A binder for this site has to cover a patch of hydrophobic side chains while satisfying the charges and backbone groups around it. The target is a dinitrogenase iron-molybdenum cofactor protein from Eubacteriales. Its N-terminal methionine lies among valine, isoleucine and phenylalanine side chains, bordered by lysines, asparagines and an acidic turn. Burying the nonpolar surface is favorable, but any polar group stripped of water along the way needs a new partner.

Target sequence: MKVAVPSEGSNICTHFGHCESFTIAEVEDGKVLNKKVLDAPPHEPGLLPRLLAGEGVNVVIAGGMGSRAQDLFAQQNIKVISGASGPIDDALVAFIKGILKTGPNVCDH

The starting binder, a nanobody: QVQLVETGGGLVQPGGSLRLSCTASGFTFSIHFMTWYRQAPGKQRELVAVIDNDGDWTNYTDSVRGRFTISRDNTKNMVYLQMNSLKPEDTAVYYCNVIAPNSWGQGTQVTVSS

A model of the two together, with the target as the first chain:
């Protein structure tokens, strides 16, 4: 299964709309495999969700993400886990273990 | 010790249906995403379907979308795969899996043949 993380260096990007890159990782058998980094694409409505869907991404782990952006991901059948923070690798491990902590700005409406 | 046991496979004609079941034990089932994979002879194991911990979100590989339905029952620690409109290319061993440490079961054989 593939997971994408909006990235700012080795950390989860705090503001989805201003991320420099996206880290795509495969998670299987309790392991993080085949990590790669994609530069942020041009700012076009729905472009990024379509690109990540084309990469086979099922899940996005993000910091802050507005409801419109979350709707665009949902149109591509991508699950968004928002309100995450800190190092990308810690978030990926926490996701695998089912213990990923999320802070304020979780959009569960 | 994680244990996953797949059942419900068999021989079915094209256009037929099967329901696969997966019994899970040895971990906290209700907090994990669950998946179905399949492996046809001579091919790589491929993702078929995924379901989140609550069962509120699902996704599928394009070749099965609209024909297969993944579901779960967190009170019974069960994952299911309803397979409708089966095709010969669906012939494979089907495995359920948890995104956690090494837990592959024996799988269940599905054979679609006229």
């Amino acid at each position: 299964m593939k997971v994408a993380v909006p990235s700012e260096g080795s950390n989860i990007c705090t503001h989805f709309g201003h991320c420099e890159s996206f880290t795509i990782a495969e998670v299987e058998d309790g392991k993080v495999l085949n990590k790669k980094v994609l530069d942020a694409p041009p700012h076009e409505p729905g472009l990024l969700p379509r690109l990540l869907a084309g990469e086979g991404v099922n899940v996005v782990i993000a910091g802050g993400m507005g409801s419109r952006a979350q709707d665009l991901f949902a149109q591509q059948n991508i699950k968004v886990i928002s309100g995450a923070s800190g190092p990308i690798d810690d978030a990926l491990v926490a996701f695998i273990k089912g213990i990923l902590k999320t802070g304020p700005n979780v959009c569960d409406h | 010790q994680v244990q996953l046991v797949e059942t419900g496979g068999g021989l079915v004609q094209p256009g037929g249906s099967l329901r696969l079941s997966c019994t899970a034990s040895g971990f906290t089932f209700s907090i994990h995403f669950m998946t179905w994979y399949r492996q046809a002879p001579g091919k790589q194991r491929e993702l078929v379907a995924v379901i989140d911990n609550d069962g509120d979100w699902t996704n599928y590989t394009d070749s099965v979308r609209g024909r297969f339905t993944i579901s779960r029952d967190n009170t019974k620690n069960m994952v299911y795969l309803q397979m409708n409109s089966l095709k010969p290319e669906d012939t494979a061993v089907y495995y359920c899996n948890v995104i956690a440490p090494n837990s592959w079961g024996q799988g269940t054989q599905v054979t679609v043949s006229s």

Every structure and effect described here rests on computed prediction rather than measurement. Numbering runs sequentially along each chain and follows no antibody convention.

At the start, Phe33 in the binder's CDR1 loop and Ile99 in CDR3 cover the hydrophobic patch, while His32 leans on target Lys97. In CDR2, Asp52 forms a salt bridge with target Lys79, and Trp57 and Asn59 hydrogen-bond to the backbone of target Asn77. From the framework, Tyr37 bonds to the backbone of target Met1, and Trp104 to target Asp29. Each mutant is compared with its parent, the best design so far.

Taken on its own, aspartate in place of Asn59 is predicted to disfavor binding strongly. The parent's amide hydrogen-bonds to the backbone of target Asn77, whereas the mutant cannot be placed reliably on the target. Aspartate has nearly the same shape but is charged and cannot donate a hydrogen bond, which probably makes it a poor partner for that backbone.

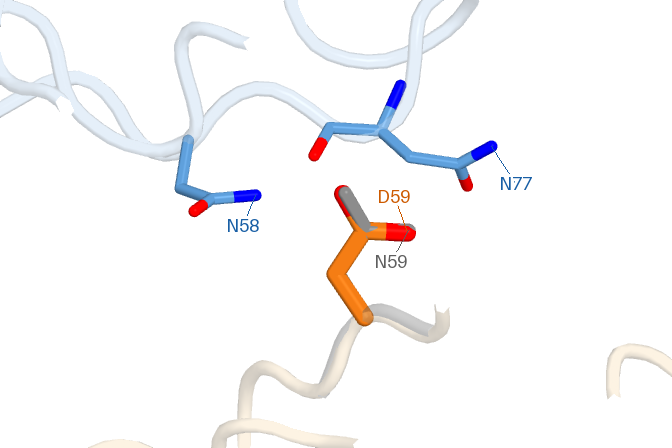
Aspartate in place of Asn59, overlaid on the parent's pose near target Asn58 and Asn77, with the old side chain gray, the new one orange and target residues blue. Each close-up shows one of several predicted models, with close polar atoms joined by dashes; the text follows the consensus of the predictions, so the two can differ.

With threonine in place of Asn59, the binder is expected to hold the target less tightly. Threonine only grazes target Asn58 and Asn77, and the backbone hydrogen bond is gone. Its hydroxyl can donate, but the shorter side chain probably lacks the reach.

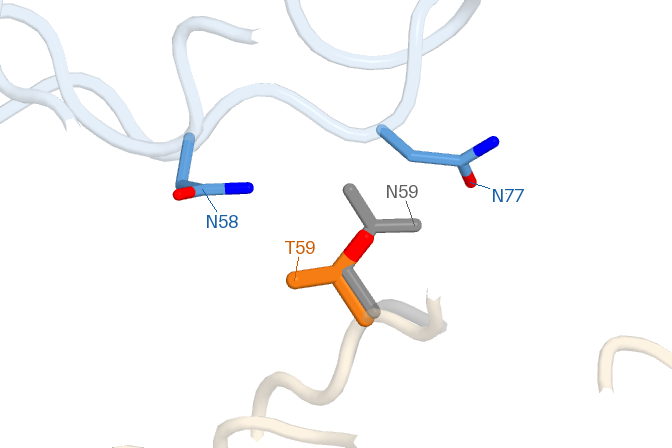
Threonine in place of Asn59, beside target Asn58 and Asn77.

For the mutant with glutamine in place of Trp57 and alanine in place of Ile99, the predicted verdict is a badly impaired binder. In the parent, Trp57 lies across target Asn58, Asn77 and Lys79, and Ile99 meets target Met1, Val27 and Ile96. No dependable complex emerges for the mutant. Both mutations remove nonpolar surface, and their costs cannot be separated.

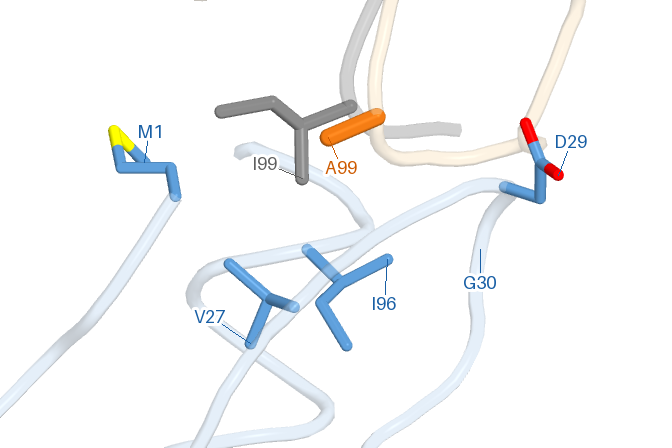
Alanine in place of Ile99, overlaid on the parent's pose near target Met1, Val27 and Ile96.

The binder bearing arginine in place of His32 is predicted to underperform the parent. Arginine keeps histidine's contact with target Lys97, reaches target Gly98 and adds hydrogen bonds to the backbone of target Ile96 and Lys97. These gains do not explain the loss, though placing a flexible cation beside a lysine may carry a cost.

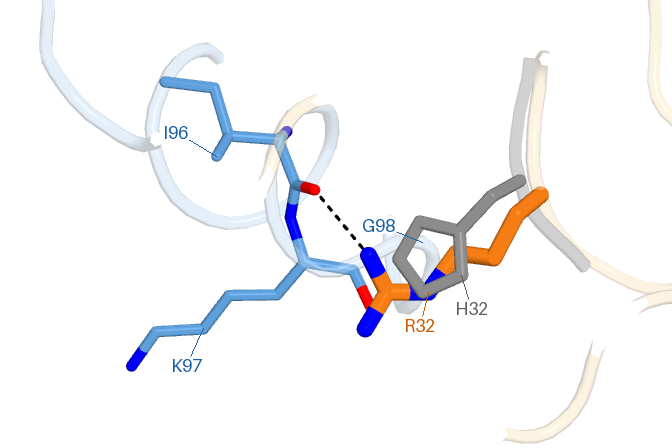
Arginine in place of His32, with target Ile96, Lys97 and Gly98.

By itself, tyrosine in place of Trp57 weighs heavily against predicted binding. The indole both covers the target surface around Lys79 and bonds to the backbone of target Asn77; with tyrosine, the binding geometry is uncertain. Aromaticity alone seems insufficient, perhaps because the smaller ring holds its donor in a different place.

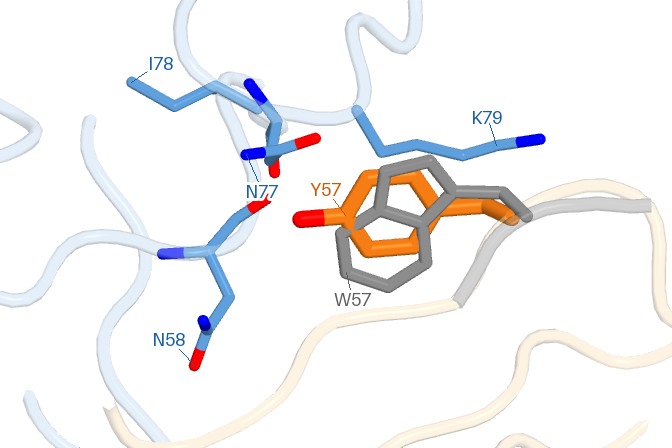
Tyrosine in place of Trp57, overlaid on the parent's pose against target Asn58, Asn77, Ile78 and Lys79.

With aspartate in place of Asn102, the binder is modelled as binding far less tightly. This CDR3 asparagine only brushes target Asp29, yet the mutant has no trustworthy pose. Repulsion between the new carboxylate and the target's acidic Glu28 and Asp29 is a reasonable inference.

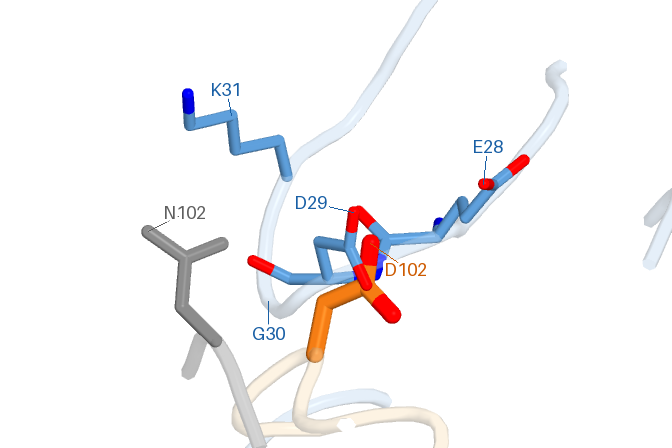
Aspartate in place of Asn102, overlaid on the parent's pose near target Glu28, Asp29, Gly30 and Lys31.

For glutamine in place of Ile31, the computed verdict is a severely impaired binder. The isoleucine, in CDR1, makes only glancing contact with target Lys97 and Gly98, and the mutant cannot be positioned with confidence. So slight a contact does not account for so large an effect.

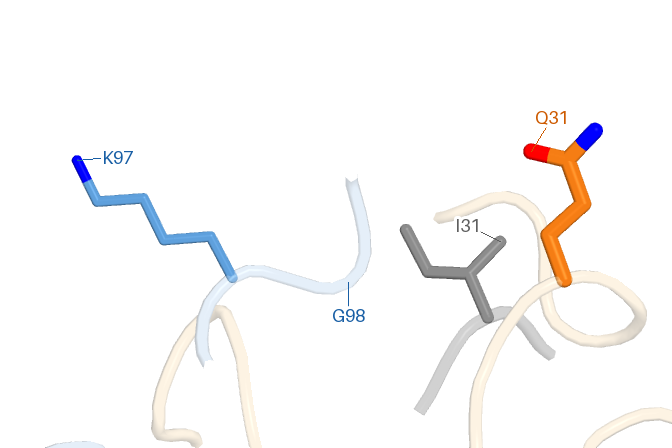
Glutamine in place of Ile31, near target Lys97 and Gly98.

The mutant bearing threonine in place of Ile31 and arginine in place of His32 falls short of the parent in predicted binding. Thr31 skims target Gly98, while Arg32 rests on target Lys97 and Gly98 and bonds to the backbone of target Ile96. Target Glu28 also gains a salt bridge from binder Arg45 and contact with binder Ile99. The outcome nevertheless resembles that of arginine alone, suggesting that threonine changes little.

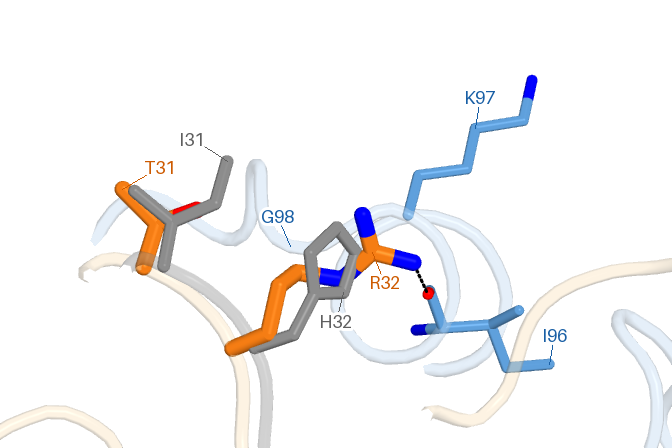
Threonine in place of Ile31 and arginine in place of His32, with target Ile96, Lys97 and Gly98.

Taken together, tyrosine in place of Asn59 and lysine in place of Asn102 are predicted to disfavor binding sharply. A bulky ring replaces the amide that bonds to target Asn77, a cation arrives near target Asp29, and no reliable complex results. The earlier losses at position 59 make tyrosine a suspect, but this pair cannot establish that.

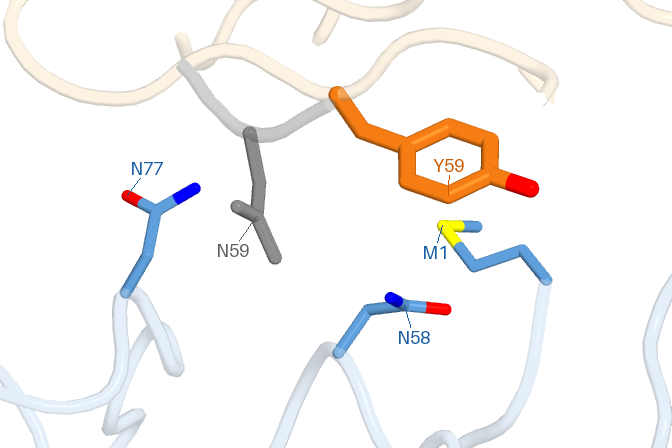
Tyrosine in place of Asn59, near target Met1, Asn58 and Asn77.

With tyrosine in place of His32 and phenylalanine in place of Ala100, binding is expected to weaken. Tyr32 lies against target Lys97 and Gly98 and bonds to the Lys97 backbone. In CDR3, Phe100 grazes target Asp29 and Gly30 much as alanine does. Binder Asn59 and Pro101 gain packing, but Ile99 loses its packing against target Met1, and Trp104 against target Asp29. Either ring could be behind this rearrangement.

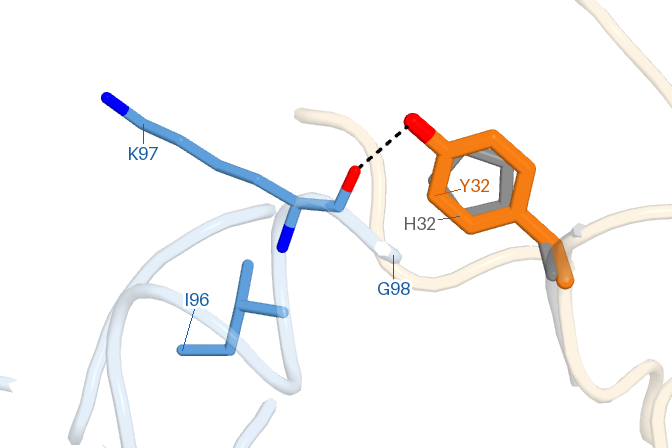
Tyrosine in place of His32, with target Ile96, Lys97 and Gly98.

For arginine in place of His32 combined with glycine in place of Asn102, the prediction is a greatly impaired binder. Arg32 contacts target Lys97 and bonds to its backbone, and Gly102 lightly touches target Asp29 and Gly30. The loss exceeds that of arginine alone, so glycine probably adds a penalty, perhaps by making CDR3 more flexible.

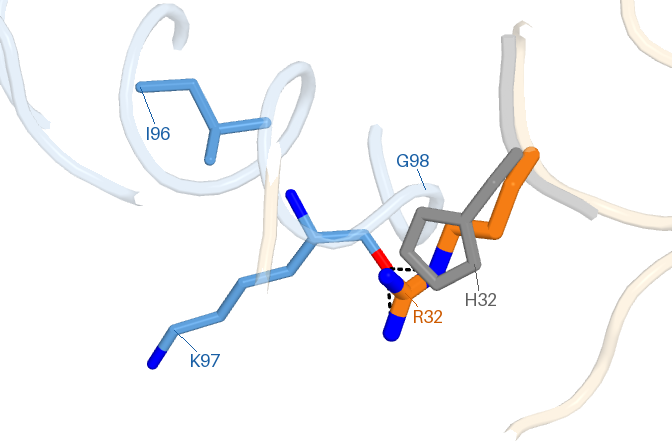
Arginine in place of His32, beside target Ile96, Lys97 and Gly98.

The binder bearing asparagine in place of His32 is predicted to fall far behind the parent. Histidine lays a flat ring against target Lys97, while the mutant finds no well-defined pose. Asparagine retains some of histidine's hydrogen-bonding ability, so the ring's shape and surface may be what matters.

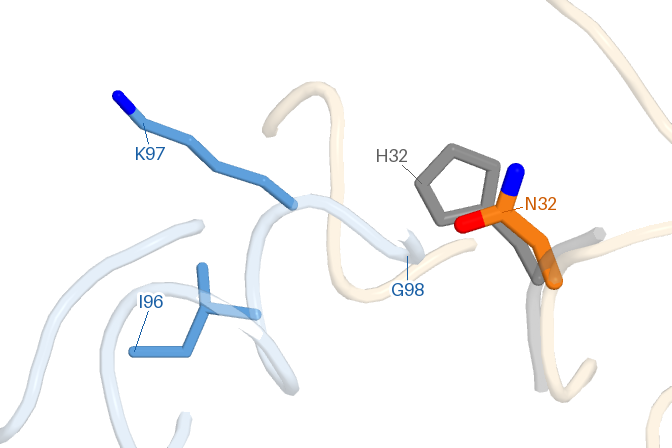
Asparagine in place of His32, with target Ile96, Lys97 and Gly98.

On its own, aspartate in place of Trp57 strongly disfavors computed binding. A carboxylate might seem a good match for target Lys79, but binder Asp52 already pairs with that lysine. The mutant's placement is unresolved, and the likely cause is loss of the indole's broad face and hydrogen-bond donor.

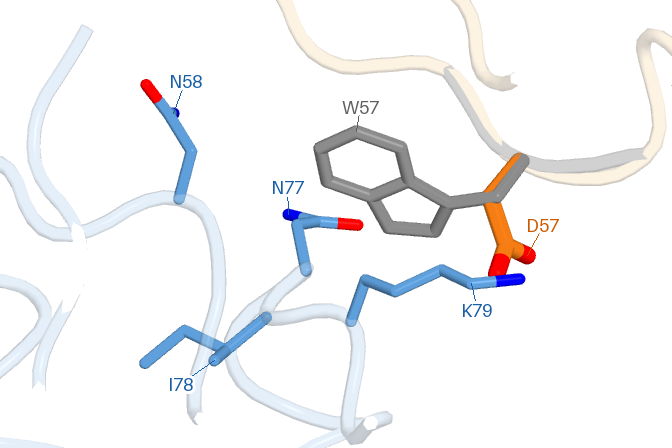
Aspartate in place of Trp57, overlaid on the parent's pose against target Asn58, Asn77, Ile78 and Lys79.

With tryptophan in place of Phe33, the binder is predicted to bind much less tightly. Both rings contact target Met1, Val59, Lys79 and Phe95, so the partners offer no explanation. The larger indole may simply fit this hydrophobic patch less comfortably.

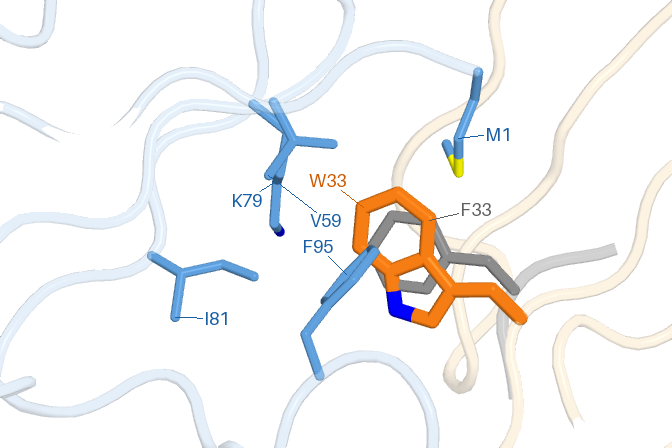
Tryptophan in place of Phe33, among target Met1, Val59, Lys79 and Phe95.

For tyrosine in place of both Ile31 and Phe33, the predicted verdict is a roughly equivalent binder. Tyr33 keeps target Val59 and Phe95 but gives up Met1 and Lys79, and Tyr31 just reaches target Gly98. Binder His32 loses its packing against target Lys97, while binder Asn59 gains packing against target Asn77. The mutations may each be harmless or may offset one another, and neither is carried forward.

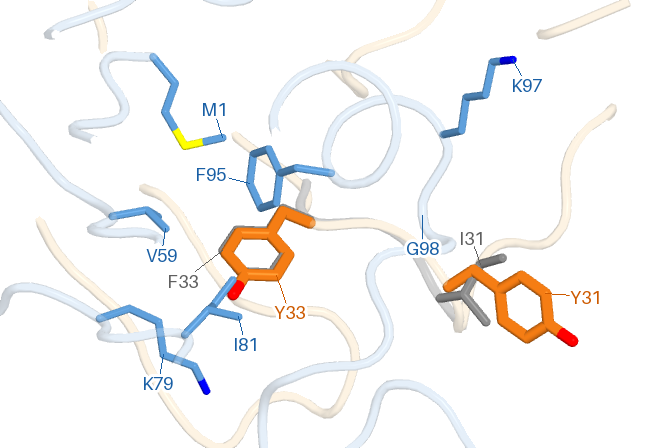
Tyrosines in place of Ile31 and Phe33, with target Met1, Val59, Lys79, Phe95, Lys97 and Gly98.

The binder bearing valine in place of Ala100 is predicted to outperform the parent. Like alanine, valine only brushes target Asp29, Gly30 and Ile96, and the differences lie elsewhere. Binder Val50, Asn59 and Pro101 settle against target Asn58, Asn77 and Asp29, respectively, although Ile99 lets go of target Met1 and Trp104 of target Asp29. A beta-branched residue restricts the backbone, so valine may act by reshaping CDR3 and reseating the binder. This mutant becomes the parent.

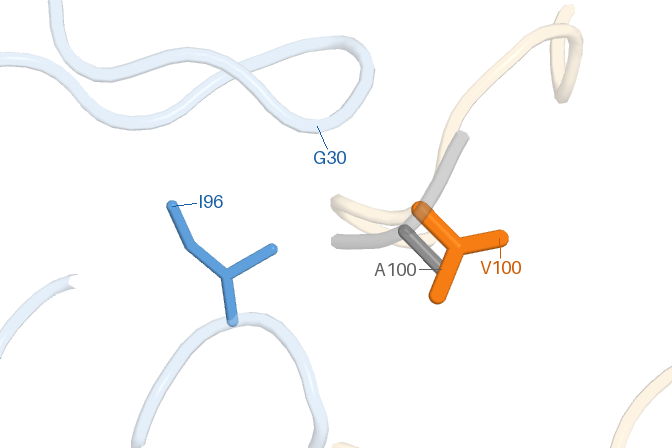
Valine in place of Ala100, near target Gly30 and Ile96.

Taken together, valine in place of Pro101 and lysine in place of Asn102 are predicted to favor binding strongly. In the parent, Pro101 rests on target Asp29 and Gly30, and the backbone of Asn102 bonds to that aspartate. Val101 touches the turn more lightly, while Lys102 lies against target Asp29. Binder Ile99 regains target Met1, and Trp104 recovers its hydrogen bond to target Asp29 while leaving Glu28.

A positive charge plausibly suits this acidic turn, though no salt bridge from Lys102 is seen, and removing proline may let the loop adjust. Neither mutation can claim the gain alone, and Lys102 also appeared in the much poorer mutant with Tyr59. Both join Val100 in the new parent.

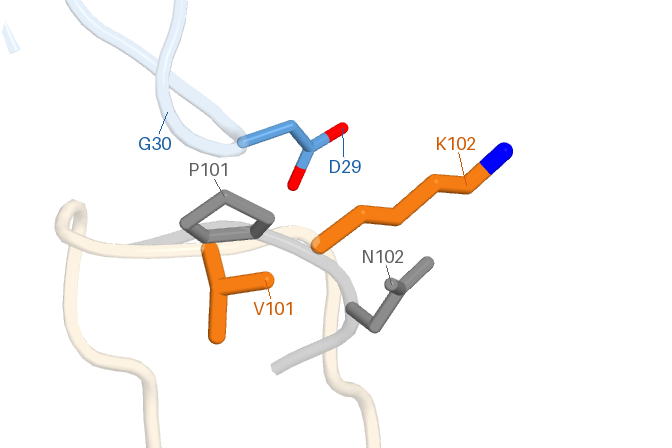
Valine in place of Pro101 and lysine in place of Asn102, beside target Asp29 and Gly30.

With lysine in place of His32, the binder is expected to bind far less tightly than this parent. A flexible cation replaces the ring beside target Lys97, and no convincing complex is obtained. Charge repulsion may contribute, but neutral asparagine also fares badly, which points to histidine's particular fit.

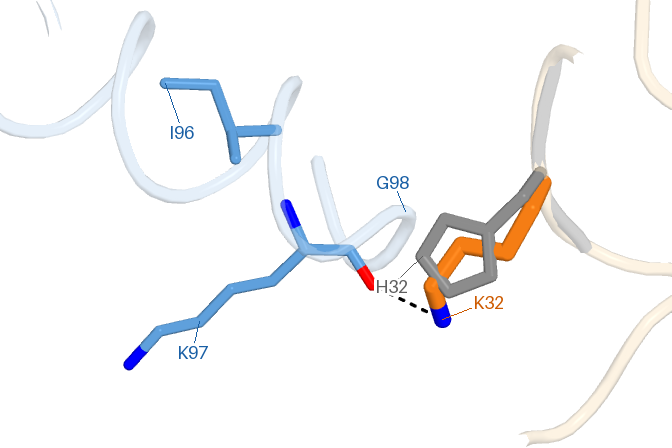
Lysine in place of His32, with target Ile96, Lys97 and Gly98.

For asparagine in place of Trp57 and tyrosine in place of Ile99, the computed verdict is a heavily impaired binder. The parent's Trp57 spans target Asn58, Asn77, Ile78 and Lys79. Its Ile99 nestles among target Met1, Val27, Phe95 and Ile96, with a backbone-to-backbone hydrogen bond to target Gly30. The mutant has no reliable pose. Losing tryptophan could suffice, so any crowding by Tyr99 remains conjecture.

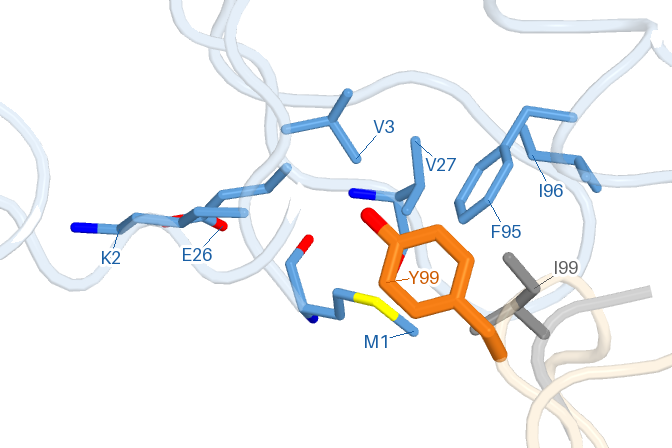
Tyrosine in place of Ile99, overlaid on the parent's pose among target Met1, Val27, Phe95 and Ile96.

The best design overall carries valine in place of Ala100, valine in place of Pro101 and lysine in place of Asn102. It is predicted to bind far better than the starting nanobody, and its interface is modelled with confidence.

Final sequence: QVQLVETGGGLVQPGGSLRLSCTASGFTFSIHFMTWYRQAPGKQRELVAVIDNDGDWTNYTDSVRGRFTISRDNTKNMVYLQMNSLKPEDTAVYYCNVIVVKSWGQGTQVTVSS

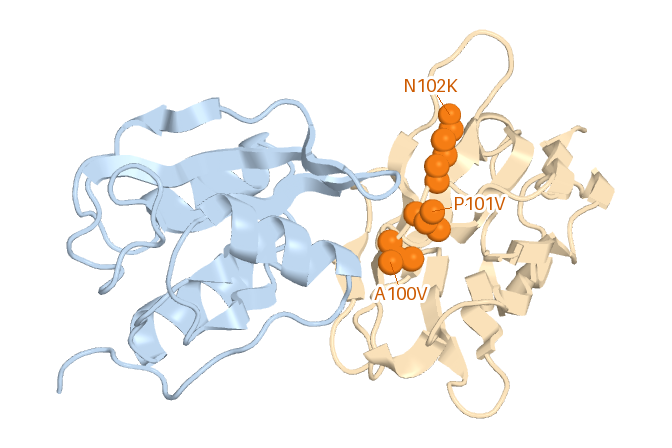
The whole final complex, with the target pale blue, the binder pale orange and the side chains that differ from the start as orange spheres.

The predictions favor a binder that covers the target's hydrophobic patch around Met1 and Phe95 with a single aromatic ring at position 33 and isoleucine at 99, although the latter is never varied alone. They favor tryptophan at 57 and asparagine at 59, both reaching the backbone of target Asn77, and histidine at 32 against target Lys97. Salt bridges from binder Asp52 to target Lys79 and from binder Arg45 to target Glu28, with hydrogen bonds from binder Tyr37 and Trp104, support the interface, but their worth is untested.

The room for predicted gain lies in CDR3, facing the acidic turn, where valine at 100 and the pairing of Val101 with Lys102 are preferred. The changes to avoid are aspartate and probably glycine at 102, tryptophan at 33, glutamine at 31, and replacements for His32, Trp57 or Asn59, even those that look conservative or add hydrogen bonds.